# Variants of an antibody against a DUF2794 protein

The target is a DUF2794 domain-containing protein from Hyphomicrobiales.

Target sequence: MGGGPQPPRQKPFVGFDRRELNTILNLYGRKVASGEWRDYAMDFLKDRALFSIYKRASERPLYVIEKNPRLRNRQGQYMVTIEDGRVLKRGHELDTVLRVLELAVVR

Starting antibody Fv, with heavy (HC) and light (LC) chains each numbered sequentially: VH: QVQLQQSGPRLVRPSQTLSLTCAISGDSISTLERWWSWIRQSPSRGLEWLGRTAQNLVQINDYAVSVKSRITVNPDTSRNQFTLQLNSVTPEDTALYYCARLVRGESPRPLYYFDYWGQGTLVTVSS VL: QSALTQPASVSGSPGQSITISCTGTSSDVGEEDSVNWYQQHPDKAPKVLLYEVSKRPSGVSSRFSGSKSGNTASLTISGLQAEDQADYHCSSRNEIFEYVFGGGTKLTVL

In silico complex, binder last:
């Protein structure tokens, strides 16, 4: 005995919430101020949200910050990759994952 | 519908500060992936980009090298507007000044274009 | 120095096609699709016609098309009409991240 028709989905795309955006944009603002980062792109996909960091638009992104909710009960829903696709850090807490991008500045 | 409405003085004396305001309706100055720019136009130099600002939680500014020692672009989130200040003007700053919105295109790359422009303000710098 | 070069003027008769060129360098034209085109009627603000070389915003006629070859982008206007008489500006982003404009092309419809 099958159920009736399923209700339509309400939110087909993954996004960043306000707290996540505040965290990302505060970091981005500091890095732009120091001249390390120049542009960003943000993409909301079916299975993940991306915040891509660029020095120049004609090149690959320097870093991509990804949120994938399907991974929240595994290795964590947040990760940072570098331009060649390698995972630099992943985890459950966005602040912790983003610390890899905030590495200490040499005096 | 997005509209950019400019205001400000049309005559400025040499060595003074040129100040213009661009009021935004139909969008928020704080919208992500938006930049807000000033551009000027003169017969001798054509269209000339001066600078842009983005204001979310942090103010981010980029200025053209030719004016960066004299320019300030300030967002005002409470009034949903942004301003241009250009210090120490000379007659060579006489131009038709526009504000404009930069929006991201369809590429995965952050390629921006100016989609809405203010009506223009002719500013004359003379003694 | 990385100014975008456009012809000062072009002309055509109604119904014809015309092409306006915009020549720059590898960094502002050749290597990425950053060229945009703006139409400016007398005493009016510019209006975007094309972005990313060839893409049209909603509401822009398909008579306007764009292409790129090497370091030259081109705007083509087919089926020329009287209201196409205007100035046309190309724009891009140069190697120091500034937005730059070509000198503009005055189109006269004969």
């Amino acid at each position: 005995m099958g159920g009736g028709p399923q209700p339509p989905r309400q939110k087909p795309f993954v996004g960043f919430d306000r707290r996540e955006l505040n965290t990302i944009l505060n970091l981005y603002g500091r890095k732009v101020a120091s001249g390390e980062w120049r542009d960003y792109a943000m993409d909301f996909l079916k299975d993940r949200a991306l915040f891509s960091i660029y020095k120049r638009a004609s090149e690959r992104p320097l870093y991509v910050i990804e949120k994938n909710p399907r991974l929240r009960n595994r290795q964590g829903q947040y990760m940072v990759t570098i331009e060649d696709g390698r995972v630099l850090k992943r985890g459950h807490e966005l602040d912790t994952v983003l610390r890899v991008l905030e590495l200490a500045v040499v005096r | 519908q997005v509209q950019l409405q400019q205001s400000g003085p049309r005559l400025v004396r040499p060595s003074q500060t040129l100040s213009l305001t661009c009021a935004i309706s139909g969008d928020s100055i704080s919208t992500l992936e938006r930049w807000w720019s000033w551009i000027r136009q003169s017969p001798s130099r054509g269209l000339e980009w001066l600078g842009r600002t983005a204001q979310n939680l942090v103010q981010i500014n980029d200025y053209a090298v030719s004016v960066k020692s004299r320019i300030t672009v300030n967002p005002d989130t409470s009034r949903n507007q942004f301003t241009l200040q250009l210090n120490s003007v000379t007659p060579e700053d006489t131009a038709l000044y526009y504000c404009a919105r930069l929006v991201r295109g369809e590429s995965p790359r952050p390629l921006y274009y100016f989609d809405y422009w203010g009506q223009g303000t002719l500013v004359t710098v003379s003694s | 120095q990385s100014a975008l070069t456009q012809p000062a003027s072009v002309s055509g008769s109604p119904g014809q096609s015309i092409t306006i060129s915009c020549t720059g360098t590898s960094s502002d034209v050749g290597e990425e699709d950053s060229v945009n085109w703006y139409q400016q009627h007398p005493d009016k603000a510019p209006k975007v016609l094309l972005y990313e070389v060839s893409k049209r915003p909603s509401g822009v006629s398909s008579r306007f098309s764009g292409s790129k070859s090497g370091n030259t982008a081109s705007l083509t206007i087919s089926g020329l009409q009287a209201e196409d008489q205007a100035d046309y500006h190309c724009s891009s982003r140069n190697e120091i991240f500034e937005y730059v404009f070509g000198g503009g092309t005055k189109l006269t419809v004969l």

Every structure and outcome here comes from computation, and none from measurement.

## 1. HC Glu33, HC Val58 and LC Arg93

What happens with phenylalanine in place of HC Glu33, leucine in place of HC Val58 and tryptophan in place of LC Arg93? The glutamate grazes target Tyr40 and Met42, the valine rests on Asn26, and the arginine forms a salt bridge with Asp39.

The mutant is a poorer predicted binder, so the start remains the parent, the best design so far. No reliable pose emerges to show which swap is responsible.

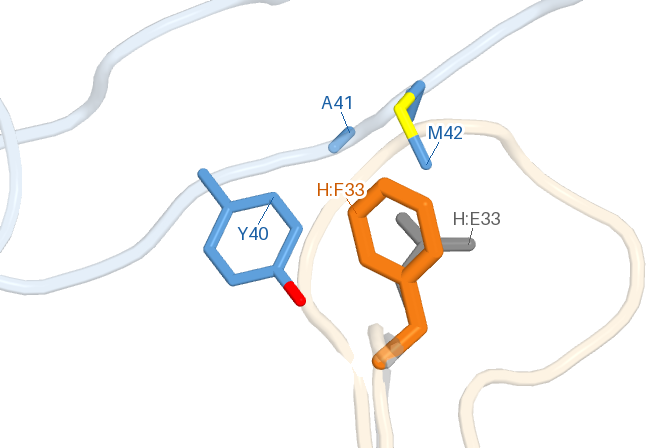
Phenylalanine (orange) in place of HC Glu33 (gray), overlaid on the parent's pose near target Tyr40, Ala41 and Met42 (blue). Dashes in these pictures mark polar contacts in a single prediction; a bond that most other predictions lack is treated as absent in the text.

## 2. HC Ile60

HC Ile60 lies against target Tyr28 and Val32, on a helix. What does leucine in its place do?

Predicted binding is about the same, and the parent stays. Leucine keeps only the Tyr28 contact, suggesting that touching Val32 matters little.

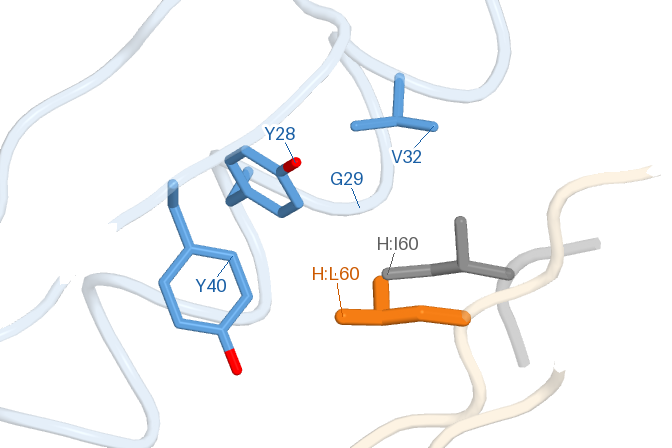
Leucine in place of HC Ile60, near target Tyr28 and Val32.

## 3. HC Glu33

How does leucine fare in place of HC Glu33, which brushes target Tyr40 and Met42?

This mutant is predicted to bind worse and is dropped. Its pose is uncertain, leaving the cause unclear, though both mutants with a hydrophobic residue here rank below the parent.

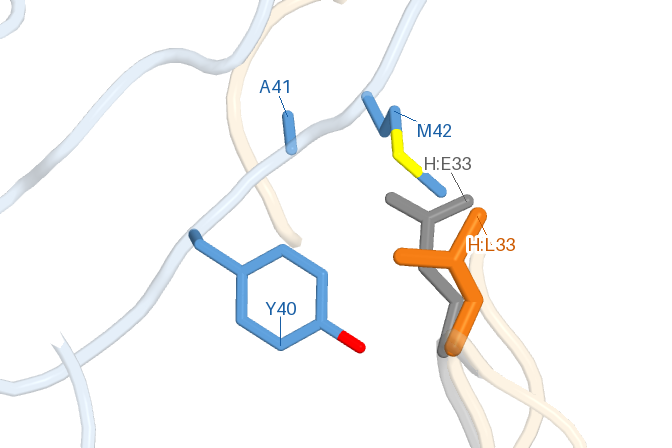
Leucine in place of HC Glu33, overlaid on the parent's pose near target Tyr40 and Met42.

## 4. HC Tyr112

In CDR-H3, HC Tyr112 only just reaches target Tyr40. What if arginine takes its place?

The result is a far better predicted binder, which becomes the parent. Arginine forms a salt bridge with target Asp39 and a hydrogen bond to the Tyr40 backbone. Its long, positive side chain probably suits a strand offering both a carboxylate and a backbone oxygen.

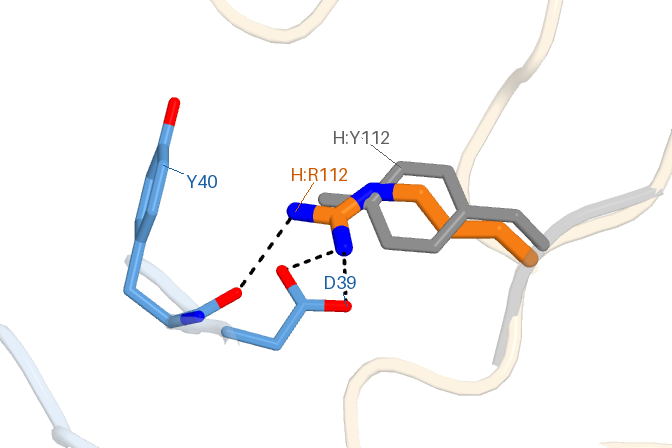
Arginine in place of HC Tyr112, near target Asp39 and Tyr40.

## 5. HC Arg109

What about valine in place of HC Arg109, which now leans on target Glu59?

The mutant is predicted to bind about as well, and the parent is kept. Valine touches target Tyr54 and Glu59, so a positive charge seems unnecessary here.

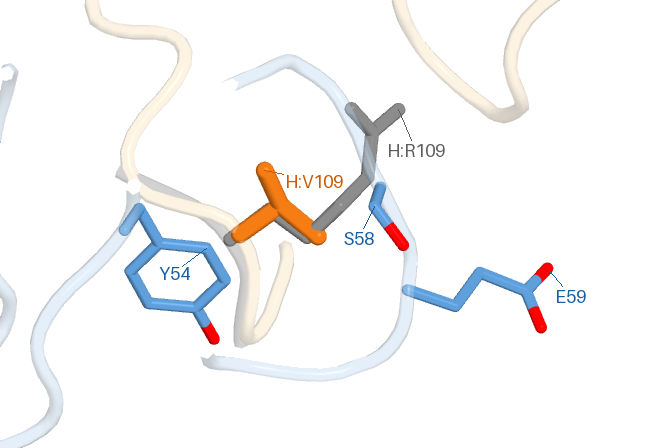
Valine in place of HC Arg109, near target Tyr54 and Glu59.

## 6. HC Asn56

HC Asn56, in CDR-H2, skims target Leu25. How does tyrosine do in its place?

It gives a better predicted binder and is carried forward. Tyrosine settles against target Leu21, probably covering this hydrophobic part of the helix better than a small amide can.

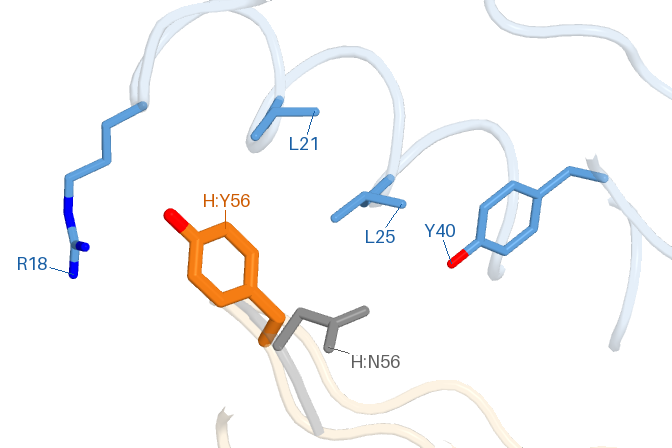
Tyrosine in place of HC Asn56, near target Leu21 and Leu25.

## 7. HC Leu57

What does histidine do in place of HC Leu57, which contacts target Arg18, Leu21 and Asn22?

The mutant is predicted to bind worse, so leucine stays. Histidine keeps Arg18 and Asn22 but loses Leu21, plausibly because a polar ring is a poorer partner for that hydrocarbon.

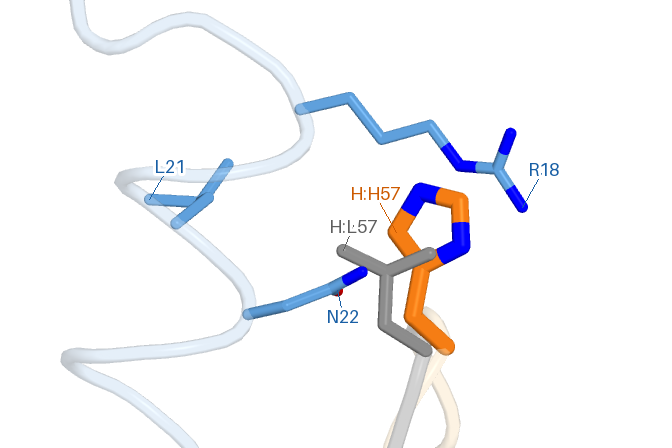
Histidine in place of HC Leu57, near target Arg18, Leu21 and Asn22.

## 8. HC Leu32, Val58 and Arg109

HC Leu32 touches target Met42, HC Val58 covers Leu25 and Asn26, and HC Arg109 hydrogen-bonds to the Ala57 backbone. What follows from tryptophan in place of both Leu32 and Arg109, with serine in place of Val58?

A far poorer predicted binder results and is set aside. The antibody sits differently, with HC Trp32 against target Pro61, Val64 and Thr81 to Gly85. The bulky rings may not fit the original arrangement, but no swap is isolated.

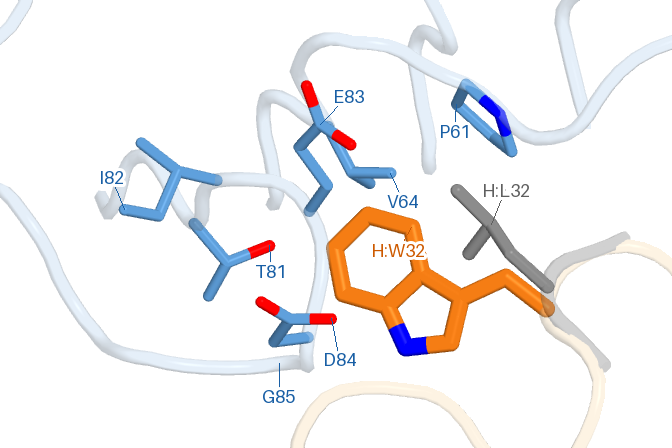
Tryptophan in place of HC Leu32, near target Pro61, Val64 and Ile82, with the parent overlaid on the mutant's pose.

## 9. HC Arg52, HC Arg112 and LC Glu95

What comes of aspartate in place of HC Arg52, leucine in place of HC Arg112 and glutamine in place of LC Glu95? Both arginines pair with target Asp39, while the glutamate pairs with Arg56 and hydrogen-bonds to Ala57 and Ser58.

The parent stays, as this mutant is predicted to bind far worse. It cannot be placed reliably. Removing two positive partners of Asp39 while adding a negative charge is one likely cause.

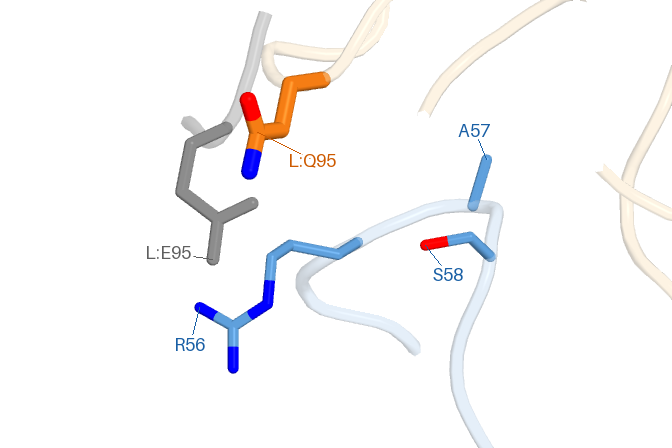
Glutamine in place of LC Glu95, near target Arg56, Ala57 and Ser58.

## 10. LC Glu95

And tryptophan alone in place of LC Glu95, which engages the target loop from Arg56 to Ser58?

Predicted binding hardly changes, and the swap is not kept. The pose shifts: tryptophan merely grazes target Arg38, while HC Leu32 and Tyr56 reach target Phe44. Such gains may offset the lost contacts.

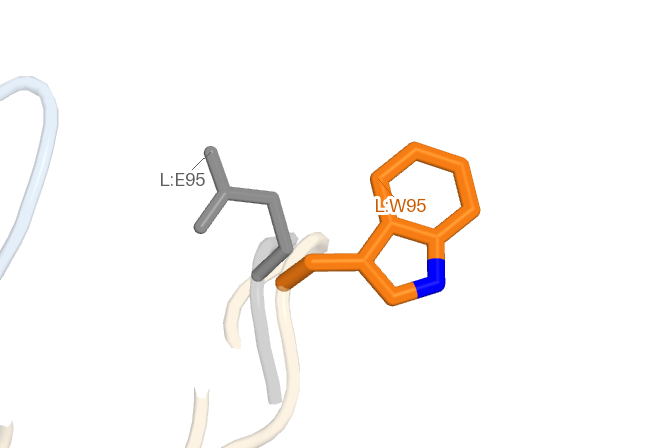
Tryptophan in place of LC Glu95, with the parent overlaid on the mutant's pose.

## 11. HC Ile60, HC Arg104 and LC Phe97

HC Ile60 touches target Leu25 and Tyr28, HC Arg104 engages Ala41 to Asp43, and LC Phe97 spans Arg38, Asp39 and Tyr54 to Ala57. What happens with asparagine in place of both Ile60 and Phe97, and lysine in place of Arg104?

This is a far poorer predicted binder and is discarded. In a shifted pose, HC Asn60 has no lasting contact and LC Asn97 reaches only target Arg56 and Ala57. Lysine keeps the Asp43 salt bridge but loses the hydrogen bond to the Met42 backbone. Lost hydrophobic contact probably contributes.

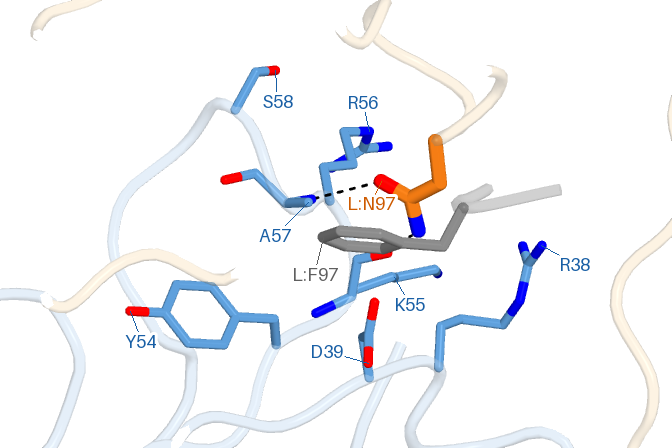
Asparagine in place of LC Phe97, near target Arg38, Tyr54 and Arg56.

## 12. LC Glu31, Ile96 and Glu98

What about valine in place of LC Glu31, aspartate in place of LC Ile96 and arginine in place of LC Glu98? Glu31 rests on target Ser58, Ile96 brushes target Arg38, and Glu98 has no consistent partner.

The mutant is predicted to bind better and becomes the parent. LC Asp96 forms salt bridges with target Arg38 and Arg56, although LC Arg93 loses its bridge to Asp39. LC Val31 makes no lasting contact, and LC Arg98 sits near the like-charged Arg38. An acid between two arginines is a plausible source of the gain, but the swaps are not tested separately.

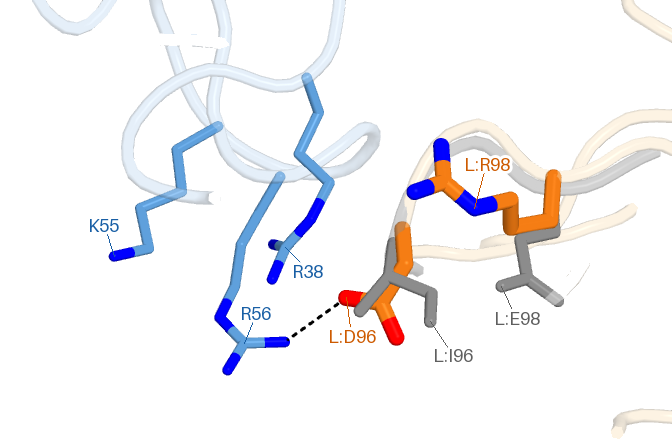
Aspartate in place of LC Ile96 and arginine in place of LC Glu98, near target Arg38 and Arg56.

## 13. HC Arg109, LC Phe97 and LC Arg98

HC Arg109 touches target Tyr54 and the backbones of Ala57 and Glu59, LC Phe97 lies across the target's strand and loop, and LC Arg98 neighbours Arg38. What if glycine, serine and tyrosine, respectively, take their places?

They make a poorer predicted binder and are not retained. Tyrosine rests on target Arg38, but glycine and serine scarcely reach the target. Losing two large side chains probably outweighs any relief of charge repulsion.

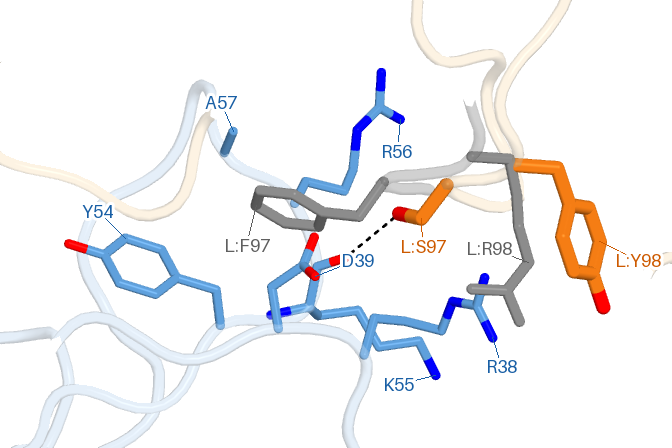
Serine in place of LC Phe97 and tyrosine in place of LC Arg98, near target Arg38, Tyr54 and Arg56.

## 14. HC Asn61, LC Ser27 and LC Arg98

How does the antibody fare with glycine in place of both HC Asn61 and LC Ser27, and isoleucine in place of LC Arg98? The first two graze target Val32 and Ser58, respectively, and the third lies near Arg38.

It is predicted to bind far worse, leaving the parent unchanged. None of the new residues holds a contact, and the pose shifts, parting HC Tyr56 from target Leu21. The old residues' slight contacts do not explain so large a drop.

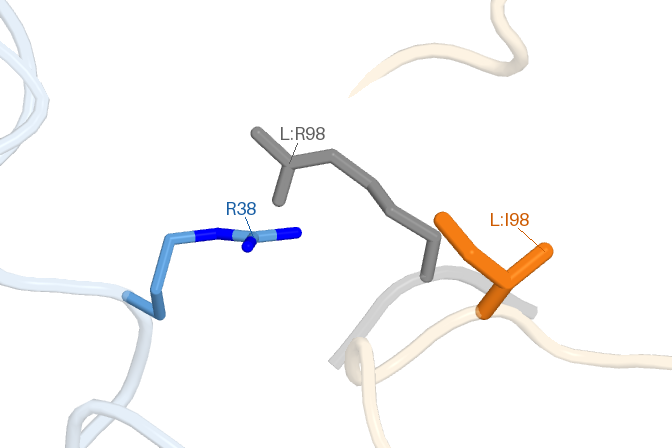
Isoleucine in place of LC Arg98, near target Arg38.

## 15. HC Tyr56, Leu57 and Arg109

HC Tyr56 and Leu57 both touch target Leu21, while HC Arg109 meets Tyr54, Ala57 and Glu59. What results from serine in place of Tyr56, glutamate in place of Leu57 and tyrosine in place of Arg109?

The mutant, a far poorer predicted binder, is dropped. Glutamate gains a salt bridge with target Arg18 and a hydrogen bond to Asn22, but neither it nor serine touches Leu21. Tyrosine contacts target Tyr54 and Glu59 without arginine's hydrogen bonds. Uncovering Leu21 may be costly, as mutants 6 and 7 suggest.

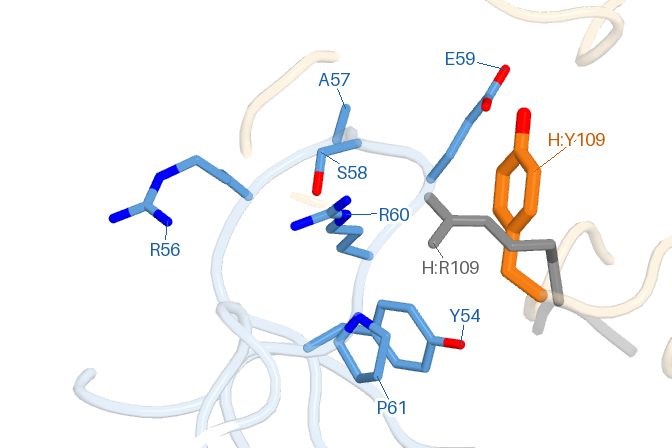
Tyrosine in place of HC Arg109, near target Tyr54, Ala57 and Glu59.

## 16. HC Arg112

What does tyrosine do in place of HC Arg112, the partner of target Asp39 and the Tyr40 backbone?

This reversal is predicted to bind far worse, so arginine stays. Tyrosine only skims Tyr40, and although LC Arg93 regains its bridge to Asp39, that apparently cannot compensate.

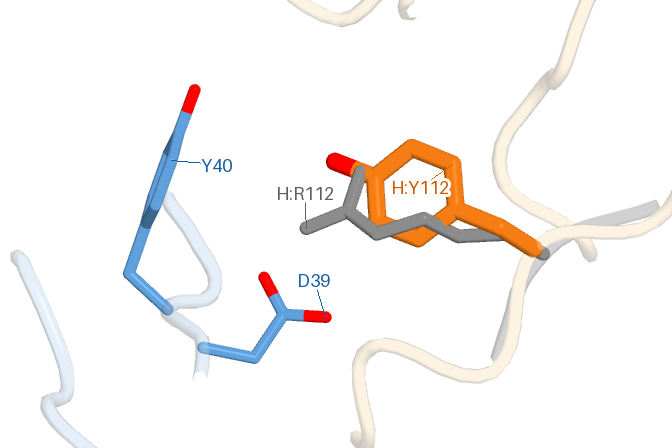
Tyrosine in place of HC Arg112, near target Asp39 and Tyr40.

## What the predictions favor

Mutant 12 ranks best overall and is predicted to bind far better than the start. It carries HC Tyr56 and Arg112 with LC Val31, Asp96 and Arg98.

Final sequence: VH: QVQLQQSGPRLVRPSQTLSLTCAISGDSISTLERWWSWIRQSPSRGLEWLGRTAQYLVQINDYAVSVKSRITVNPDTSRNQFTLQLNSVTPEDTALYYCARLVRGESPRPLRYFDYWGQGTLVTVSS VL: QSALTQPASVSGSPGQSITISCTGTSSDVGVEDSVNWYQQHPDKAPKVLLYEVSKRPSGVSSRFSGSKSGNTASLTISGLQAEDQADYHCSSRNEDFRYVFGGGTKLTVL

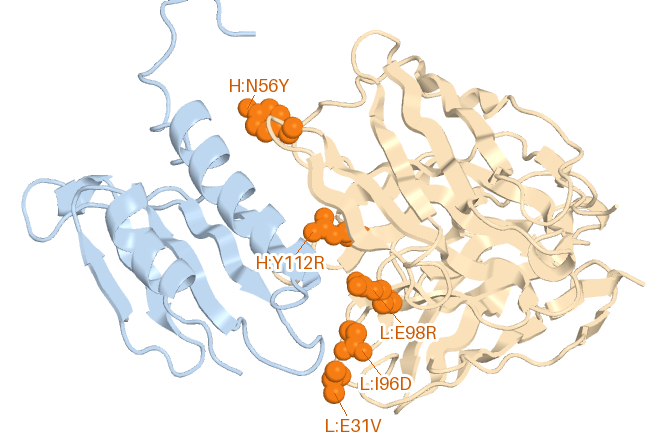
The final complex, with the target pale blue, the antibody pale orange and side chains that differ from the start as orange spheres.

The predictions most clearly favor arginine at HC 112, which joins HC Arg52 at target Asp39 and also hydrogen-bonds to the strand's backbone. Around target Leu21 they favor hydrophobic cover, from tyrosine at HC 56 and leucine at HC 57.

Combined swaps give less certain support to an acid at LC 96 between target Arg38 and Arg56, an aromatic ring at LC 97, and arginine at HC 104 beside target Asp43. There is some latitude elsewhere: HC 60 accepts leucine, HC 109 valine and LC 95 tryptophan.

The predictions discourage removing the HC arginines from target Asp39, putting polar residues against Leu21, and making HC 33 hydrophobic. More tentatively, they argue against shrinking LC Phe97 or introducing several tryptophans or glycines at once.